Antibody Fv variants against a Corynebacterium DUF306 domain-containing protein

Target sequence: MLSLLLLLPGCGIISGGRNEALDGTWRFQDFGASAGPSSGNPGLIVTMTLDAGDVSGSTGVNSYQGTYTWKANGFFKFDELAVTERGGAPAAMVFERRFLDSIEDVRSYELVDTKLRLGDGDGGELLVFAPVP

Starting Fv: VH: EVQLQESGPSLVKPSQTLSLTCSVTGDSTSSRKWSWIRKFPGNKLEYMGYIIYDGDTSYHPSLKSRISITRDTSKNQHYLQLSSVTTEDTATYYCANPYKDYWGEGTLVTVSA VL: DIVLTQSPATLSVTPGDSVSLSCRASQSDFDDLHWYQQKSHESPRLLIKYHKRRMSGIPSRFSGSGSGTDFTLSINSVETEDFGMYFCQQDFDRPYTFGGGTKLEIK

In silico complex, binder last:
Amino acid sequence: MLSLLLLLPGCGIISGGRNEALDGTWRFQDFGASAGPSSGNPGLIVTMTLDAGDVSGSTGVNSYQGTYTWKANGFFKFDELAVTERGGAPAAMVFERRFLDSIEDVRSYELVDTKLRLGDGDGGELLVFAPVP
Amino acid sequence: EVQLQESGPSLVKPSQTLSLTCSVTGDSTSSRKWSWIRKFPGNKLEYMGYIIYDGDTSYHPSLKSRISITRDTSKNQHYLQLSSVTTEDTATYYCANPYKDYWGEGTLVTVSA
Amino acid sequence: DIVLTQSPATLSVTPGDSVSLSCRASQSDFDDLHWYQQKSHESPRLLIKYHKRRMSGIPSRFSGSGSGTDFTLSINSVETEDFGMYFCQQDFDRPYTFGGGTKLEIK
């Protein structure tokens, strides 16, 4: 199959550019089943702001920032994220570890009923975010 | 732990349909894709296709006209049917969720007259 | 289709040697590339998920590296239980594909 074999450097899958439906600030609502036994955050405000391929936010203890890649077919992946190294209460640090581990596993997205649902490579749900007006 | 076991005939004649069953035991509720992979005599692996919990399937294009993957959720089983087999379909067949590292033991199916 | 080309096809080594196995994708798989080991008479076993994430229970002598289209599985100080087949696999784009494999055998 040679249709995508342009035989030139740089032939590959082209990102869809800006996705305005993803842009904005999202508040973490809950973990999905593929992130392990369900528990909400321990009273923390956890956020994710998406802006044209840039991501930033709070784990409730630390801030993070970096980039992400998406495709119209539902592909979504965070690139390397920079995270601050502040300490917090033990429960908050357990939550943060789980949240960031889930972030590393994200490979898909779905927008359903105004919520952003991020899933793993098996299509299992990892993170659910609600929009922040 | 999740366990997978293939069952079915070990010998199939050319032009017949190869039918295999995958029985799944253990807590598989977090797994979405149930796949069939085969290994040819030359140690080459082929990802044949998968079915997800809602019944949607994805098949390798080279097999699309001959393959069917179905399931029976009440029995926690998934099925492979490959029609019009030839000797080139001789392989060890695995049911699996490779992303979760769940593999059956594999079953050798020989297609011979 | 994303074609995965593994090299070398066969790698003959003495226990204690360090080796690198190559997997090249025909187009970017966005690092959705995984490494499996298959020993004789066994089912495949996932070693490395997402090009560099070693699975729990896999010895630290195994490591993955690379990105985009060029990926490497490294085995530092090969042990006798490491001999067998090694496959890369991508699940970025359908159809999902395996590489042709590298056989690691005793010299």

The heavy chain meets a target loop running from Asp120 to Gly124. The light chain faces strand residues Lys71, Phe75, Lys77 and Arg107, and the nearby Glu104 and Asp105. H: and L: mark the antibody's chains, each numbered sequentially, and target residues have no prefix. All structures and binding changes here are computational predictions, not observations.

The first variant is H:p.Tyr99Phe + H:p.Lys100Arg. In CDR-H3, H:Tyr99 lies against Asp120, Gly121 and Asp122 and hydrogen-bonds to the Gly121 backbone, while H:Lys100 touches Asp122. Computed binding is about unchanged, so the starting design stays. Phenylalanine keeps the packing without the hydrogen bond, and arginine adds salt bridges to Asp120 and Asp122 and a hydrogen bond to Ser34. Gains and losses may cancel.

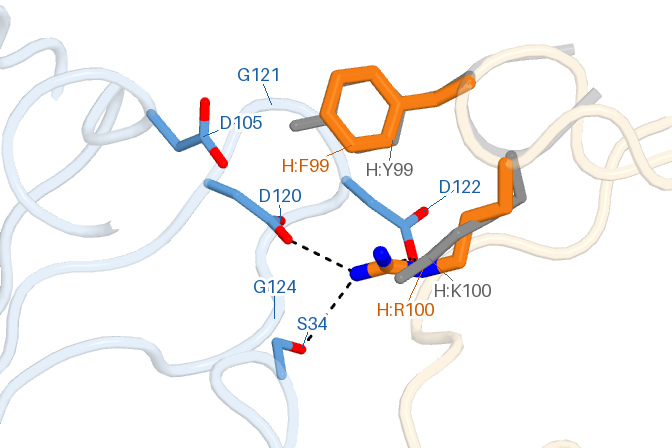
H:p.Tyr99Phe + H:p.Lys100Arg near Asp120, Gly121 and Asp122, with old side chains gray, new ones orange and target residues blue. Only one of the repeated predictions is pictured each time, with dashes for its possible hydrogen bonds; the discussion ignores those that don't recur across predictions.

H:p.Tyr99Arg + L:p.Tyr50Gln replaces that same tyrosine and one in CDR-L2, which rests on Arg107 and hydrogen-bonds to the Gly121 backbone. The variant scores below the start. It has no reliable pose, but losing flat aromatic surfaces plausibly costs packing.

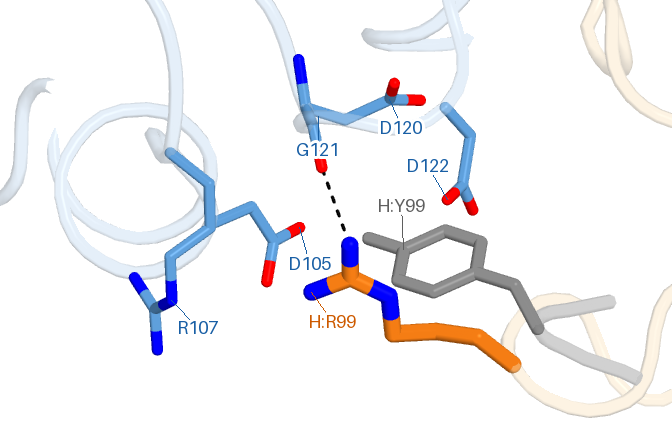
H:p.Tyr99Arg with Arg107 and Asp120 to Asp122.

In H:p.Ser31Phe + L:p.Phe30Leu, the original CDR-H1 serine only grazes Asp122. The CDR-L1 phenylalanine contacts Thr69, Lys71 and Phe75, and its backbone hydrogen-bonds to Lys77. The predicted effect is neutral, and neither mutation is kept. H:Phe31 remains peripheral, L:Leu30 makes no lasting contact, L:Asp31 loses its salt bridge to Lys77, and H:Lys33 gains a hydrogen bond to the Asp122 backbone. The ring at L:30 seems dispensable.

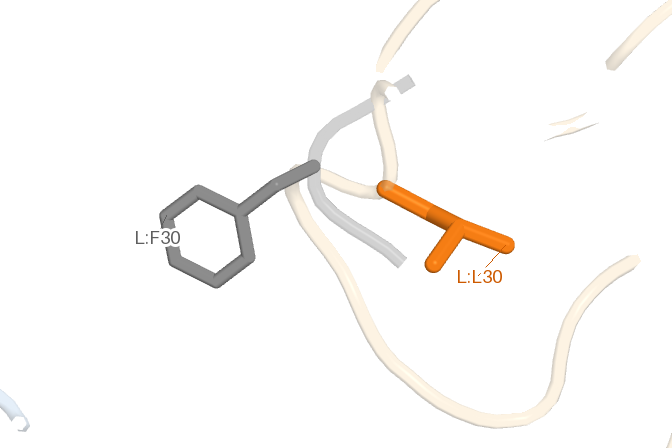
L:p.Phe30Leu, with the old binder laid onto the new pose.

L:p.Asp32Lys + L:p.Tyr50Arg changes the CDR-L1 aspartate that forms a salt bridge with Arg107 and the tyrosine that lies against it. Computed binding goes down sharply. No pose is trustworthy, though placing positive charges beside an arginine is a likely cause.

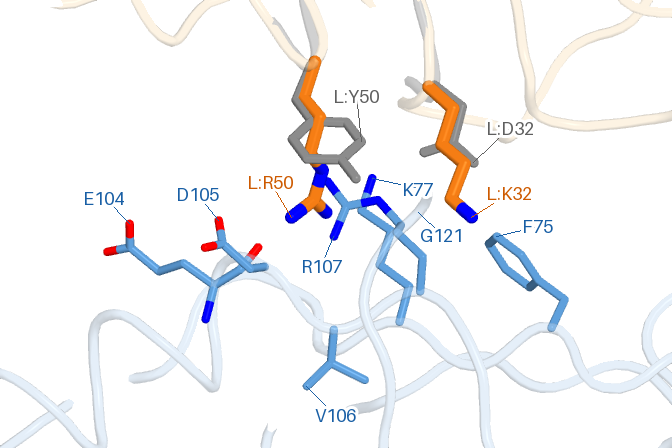
L:p.Asp32Lys + L:p.Tyr50Arg overlaid on the earlier pose, near Lys77 and Arg107.

L:p.Tyr50Ile + L:p.Phe92Tyr alters the ring on Arg107 and the CDR-L3 ring on Phe75. This pair scores far below the start, with no dependable pose. Isoleucine cannot offer arginine an aromatic face, and the added hydroxyl may fit poorly near Phe75. Either could be responsible.

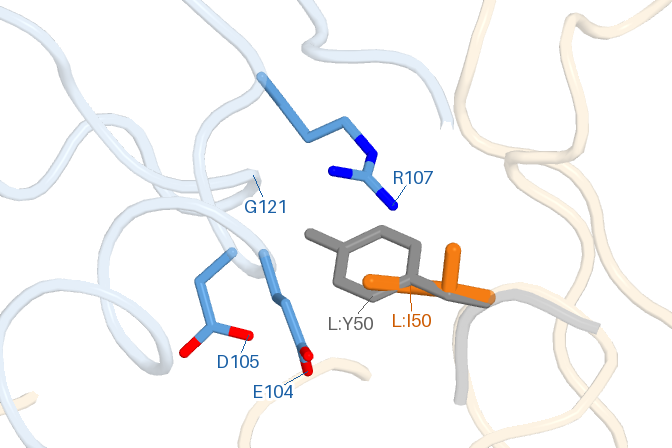
L:p.Tyr50Ile overlaid on the earlier pose, near Asp105, Arg107 and Gly121.

H:p.Lys33Leu + H:p.Tyr99Phe pairs removal of the tyrosine hydroxyl with replacement of a CDR-H1 lysine, which touches Asp122 and hydrogen-bonds to it and to Gly121. The variant underperforms badly in silico and yields no convincing pose. Since H:Phe99 was tolerated earlier, suspicion falls on the leucine, whose side chain cannot donate a hydrogen bond to the loop.

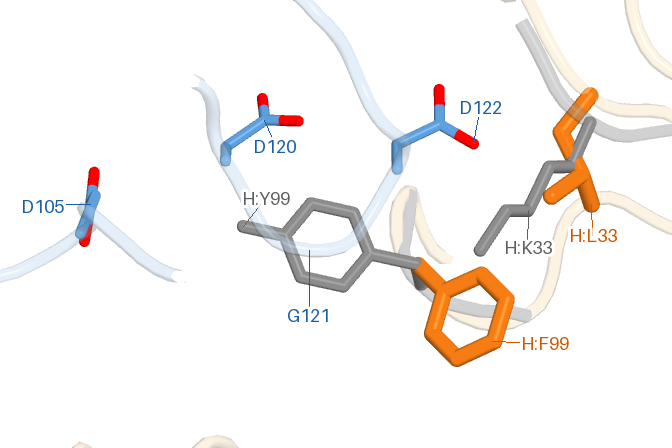
H:p.Lys33Leu + H:p.Tyr99Phe overlaid on the earlier pose, beside Asp120 to Asp122.

With H:p.Arg32Leu + L:p.Asp32Phe, both chains change. The CDR-H1 arginine lies along Asp122 to Gly124, its backbone bonded to Asp122, and the aspartate pairs with Arg107. The predicted effect is strongly negative. The pose is uncertain, but hydrophobic side chains probably suit these polar patches poorly.

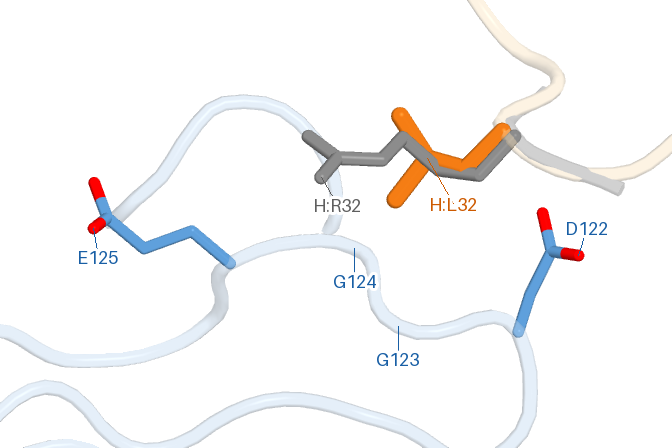
H:p.Arg32Leu overlaid on the earlier pose, alongside Asp122 to Glu125.

H:p.Tyr53Leu + L:p.Phe30Ser replaces a CDR-H2 tyrosine with no stable target contact and the phenylalanine on Thr69, Lys71 and Phe75. Computed binding goes up, making this the best design so far. H:Leu53 stays out of contact, and L:Ser30 retains only the backbone bond to Lys77. CDR-L3 now engages Lys71 through the L:Phe92 backbone and a salt bridge from L:Asp93. Meanwhile L:Asp31 loses its salt bridge to Lys77, and L:Arg53 its hydrogen bond to the Glu104 backbone. The smaller serine may open access to Lys71, although neither mutation is tested alone.

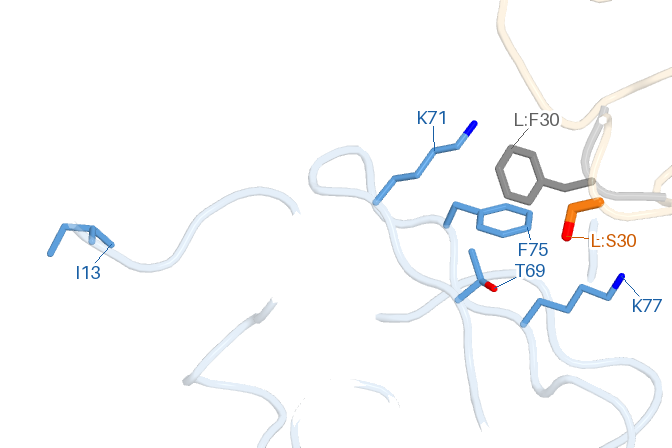
L:p.Phe30Ser with Thr69, Lys71, Phe75 and Lys77.

On this background comes H:p.Arg32Pro + L:p.Arg53Tyr. The heavy-chain arginine hydrogen-bonds to Asp122 and Gly123, and the CDR-L2 arginine forms salt bridges with Glu104 and Asp105. The variant scores well below the best design so far and lacks a reliable pose. Proline has no backbone NH and may distort CDR-H1, while tyrosine gives up the charge pairing.

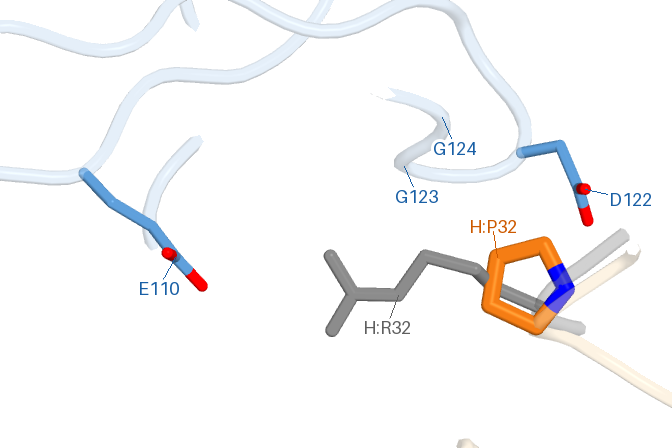
H:p.Arg32Pro overlaid on the earlier pose, near Asp122 to Gly124.

H:p.Tyr99Phe + L:p.Tyr50Phe strips the hydroxyls from rings that now simply pack against Asp120 to Asp122 and Arg107, respectively. Computed binding falls steeply, and no credible pose emerges. The earlier contacts do not explain this, but the tolerance of H:Phe99 in the first variant hints that L:50 needs tyrosine specifically.

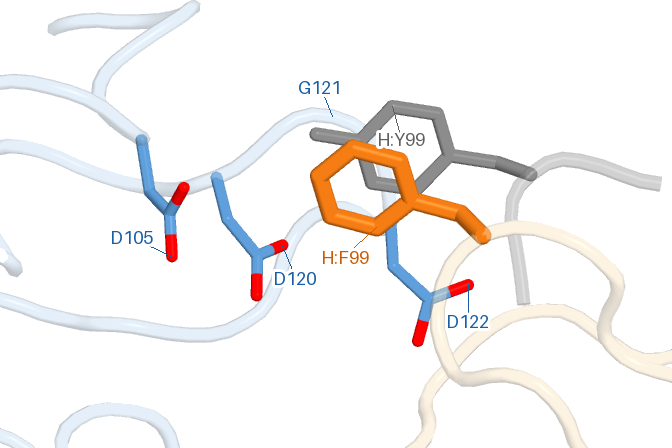
H:p.Tyr99Phe with Asp105 and Asp120 to Asp122.

H:p.Tyr99Val + L:p.Ser30Phe exchanges the ring on the Asp120 loop and the serine whose backbone bonds to Lys77. In silico it underperforms by a wide margin, leaving the pose unresolved. Valine probably covers too little of the loop, and the restored phenylalanine may undo the fit around Lys71.

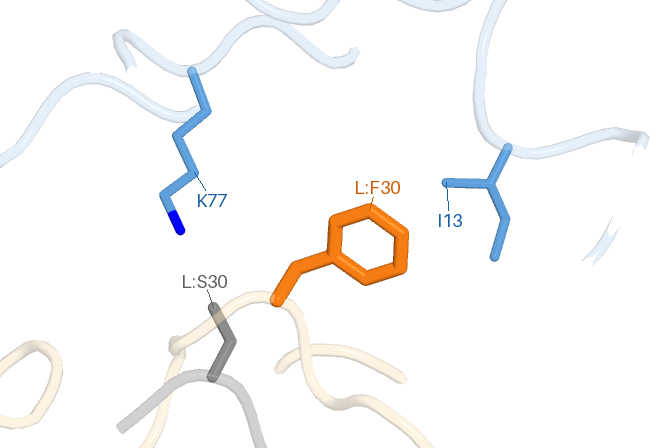
L:p.Ser30Phe with Ile13 and Lys77.

H:p.Ser31Thr + L:p.Tyr50Gln changes the serine at the edge of Asp122 and the tyrosine on Arg107. The predicted effect is heavily negative, with no dependable pose. Because H:31 earlier accepted phenylalanine, the lost tyrosine is the likelier cause.

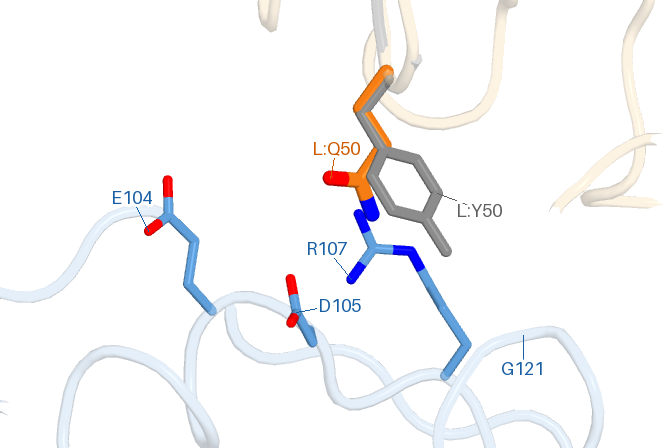
L:p.Tyr50Gln overlaid on the earlier pose, near Asp105, Arg107 and Gly121.

H:p.Asp54Asn + L:p.Arg94Thr neutralizes residues in CDR-H2 and CDR-L3, neither in steady contact with the target. The variant scores above the best design so far, and both mutations carry forward. The replacements also stay off the target, but L:Ser30 adds a side-chain hydrogen bond to Lys77 and L:Asp32 settles against Arg107. Any benefit looks indirect, perhaps from less positive charge near the target's lysines.

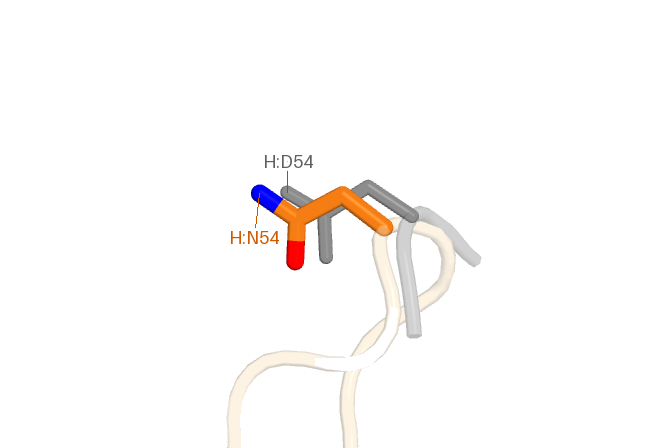
Close-up of H:p.Asp54Asn, with no target residue near enough to draw.

L:p.Asp31Asn changes a CDR-L1 aspartate that by now only brushes Lys77. Computed binding rises, and this becomes the best design so far. The asparagine has no steady contact, while H:Lys100 gains a salt bridge to Asp122 and L:Phe92 stops packing against Lys71. This mutation alone accounts for the gain, possibly through a small shift in the pose.

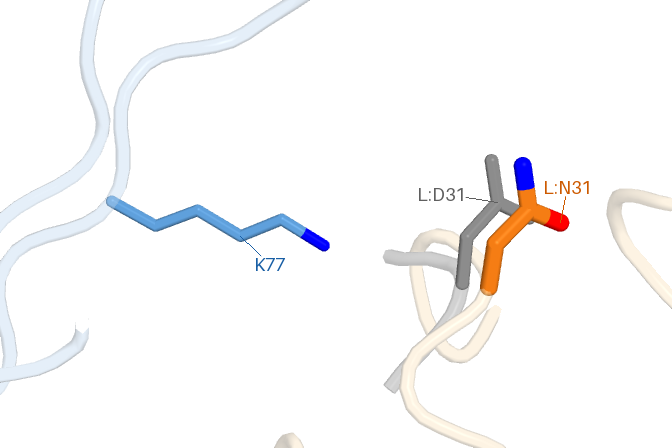
L:p.Asp31Asn with Lys77.

H:p.Lys33Leu + H:p.Tyr99Phe returns on the updated design, where the lysine still bonds to Gly121 and Asp122 and the tyrosine covers Asp120 to Asp122. It scores far below the best design so far, again without a reliable pose. The lysine's grip on the loop appears to matter in both backgrounds.

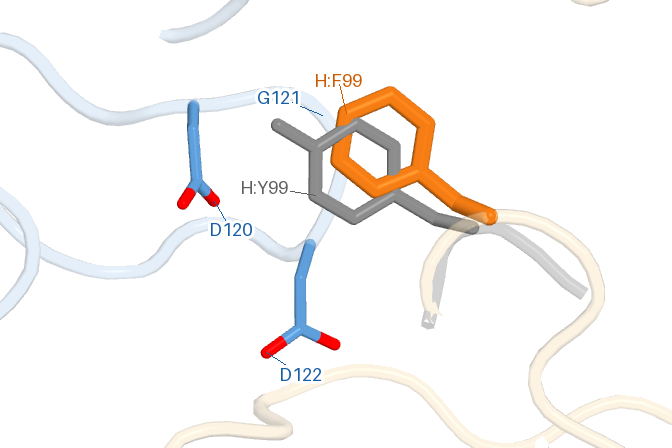
H:p.Tyr99Phe overlaid on the earlier pose, beside Asp120 to Asp122.

L:p.Ser30Thr + L:p.Asp93Leu alters the serine hydrogen-bonded to Lys77 and the aspartate paired with Lys71. Computed binding drops markedly. Threonine preserves the hydrogen bonds and adds packing on Lys77, but leucine hardly reaches Lys71, and H:Lys100 loses its salt bridge to Asp122. The missing charge pairs are the likeliest explanation.

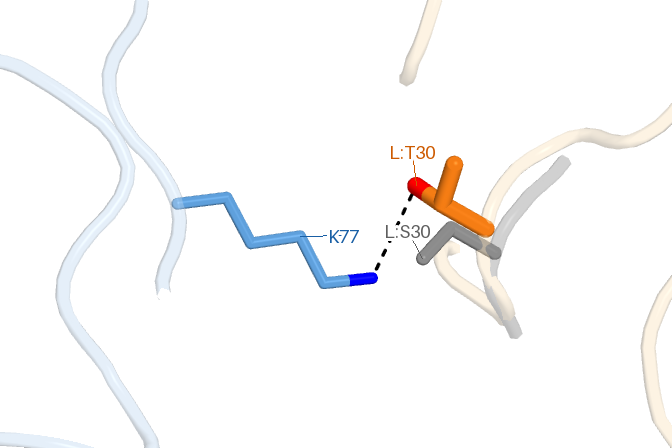
L:p.Ser30Thr with Lys77.

The overall best design carries H:p.Tyr53Leu + H:p.Asp54Asn + L:p.Phe30Ser + L:p.Asp31Asn + L:p.Arg94Thr. It scores far above the start, with a moderately confident predicted interface.

Final Fv: VH: EVQLQESGPSLVKPSQTLSLTCSVTGDSTSSRKWSWIRKFPGNKLEYMGYIILNGDTSYHPSLKSRISITRDTSKNQHYLQLSSVTTEDTATYYCANPYKDYWGEGTLVTVSA VL: DIVLTQSPATLSVTPGDSVSLSCRASQSDSNDLHWYQQKSHESPRLLIKYHKRRMSGIPSRFSGSGSGTDFTLSINSVETEDFGMYFCQQDFDTPYTFGGGTKLEIK

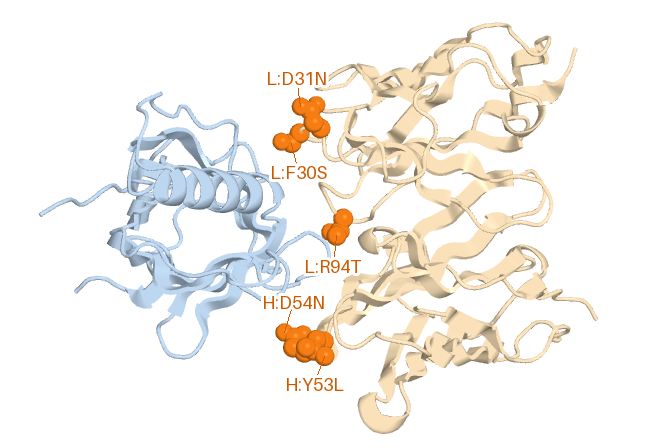
The final complex, with the target pale blue, the binder pale orange and side chains that differ from the start as orange spheres.

Since most mutations come in pairs, preferences at individual positions remain inferences. Along Asp120 to Gly123, the predictions favor arginine at H:32, lysine at H:33, an aromatic ring at H:99 and a positive side chain at H:100, with H:Asn97 also hydrogen-bonding to Asp122. On the light chain they favor aspartate at L:32 for Lys77 and Arg107, aspartate at L:93 for Lys71, arginine at L:53 for Asp105, phenylalanine at L:92 against Phe75 and tyrosine at L:50 against Arg107. A small polar residue suits L:30, and asparagine is preferred to aspartate at L:31. The predictions argue against replacing L:Tyr50, adding positive charge beside Arg107, and trading the charged anchors for hydrophobic residues.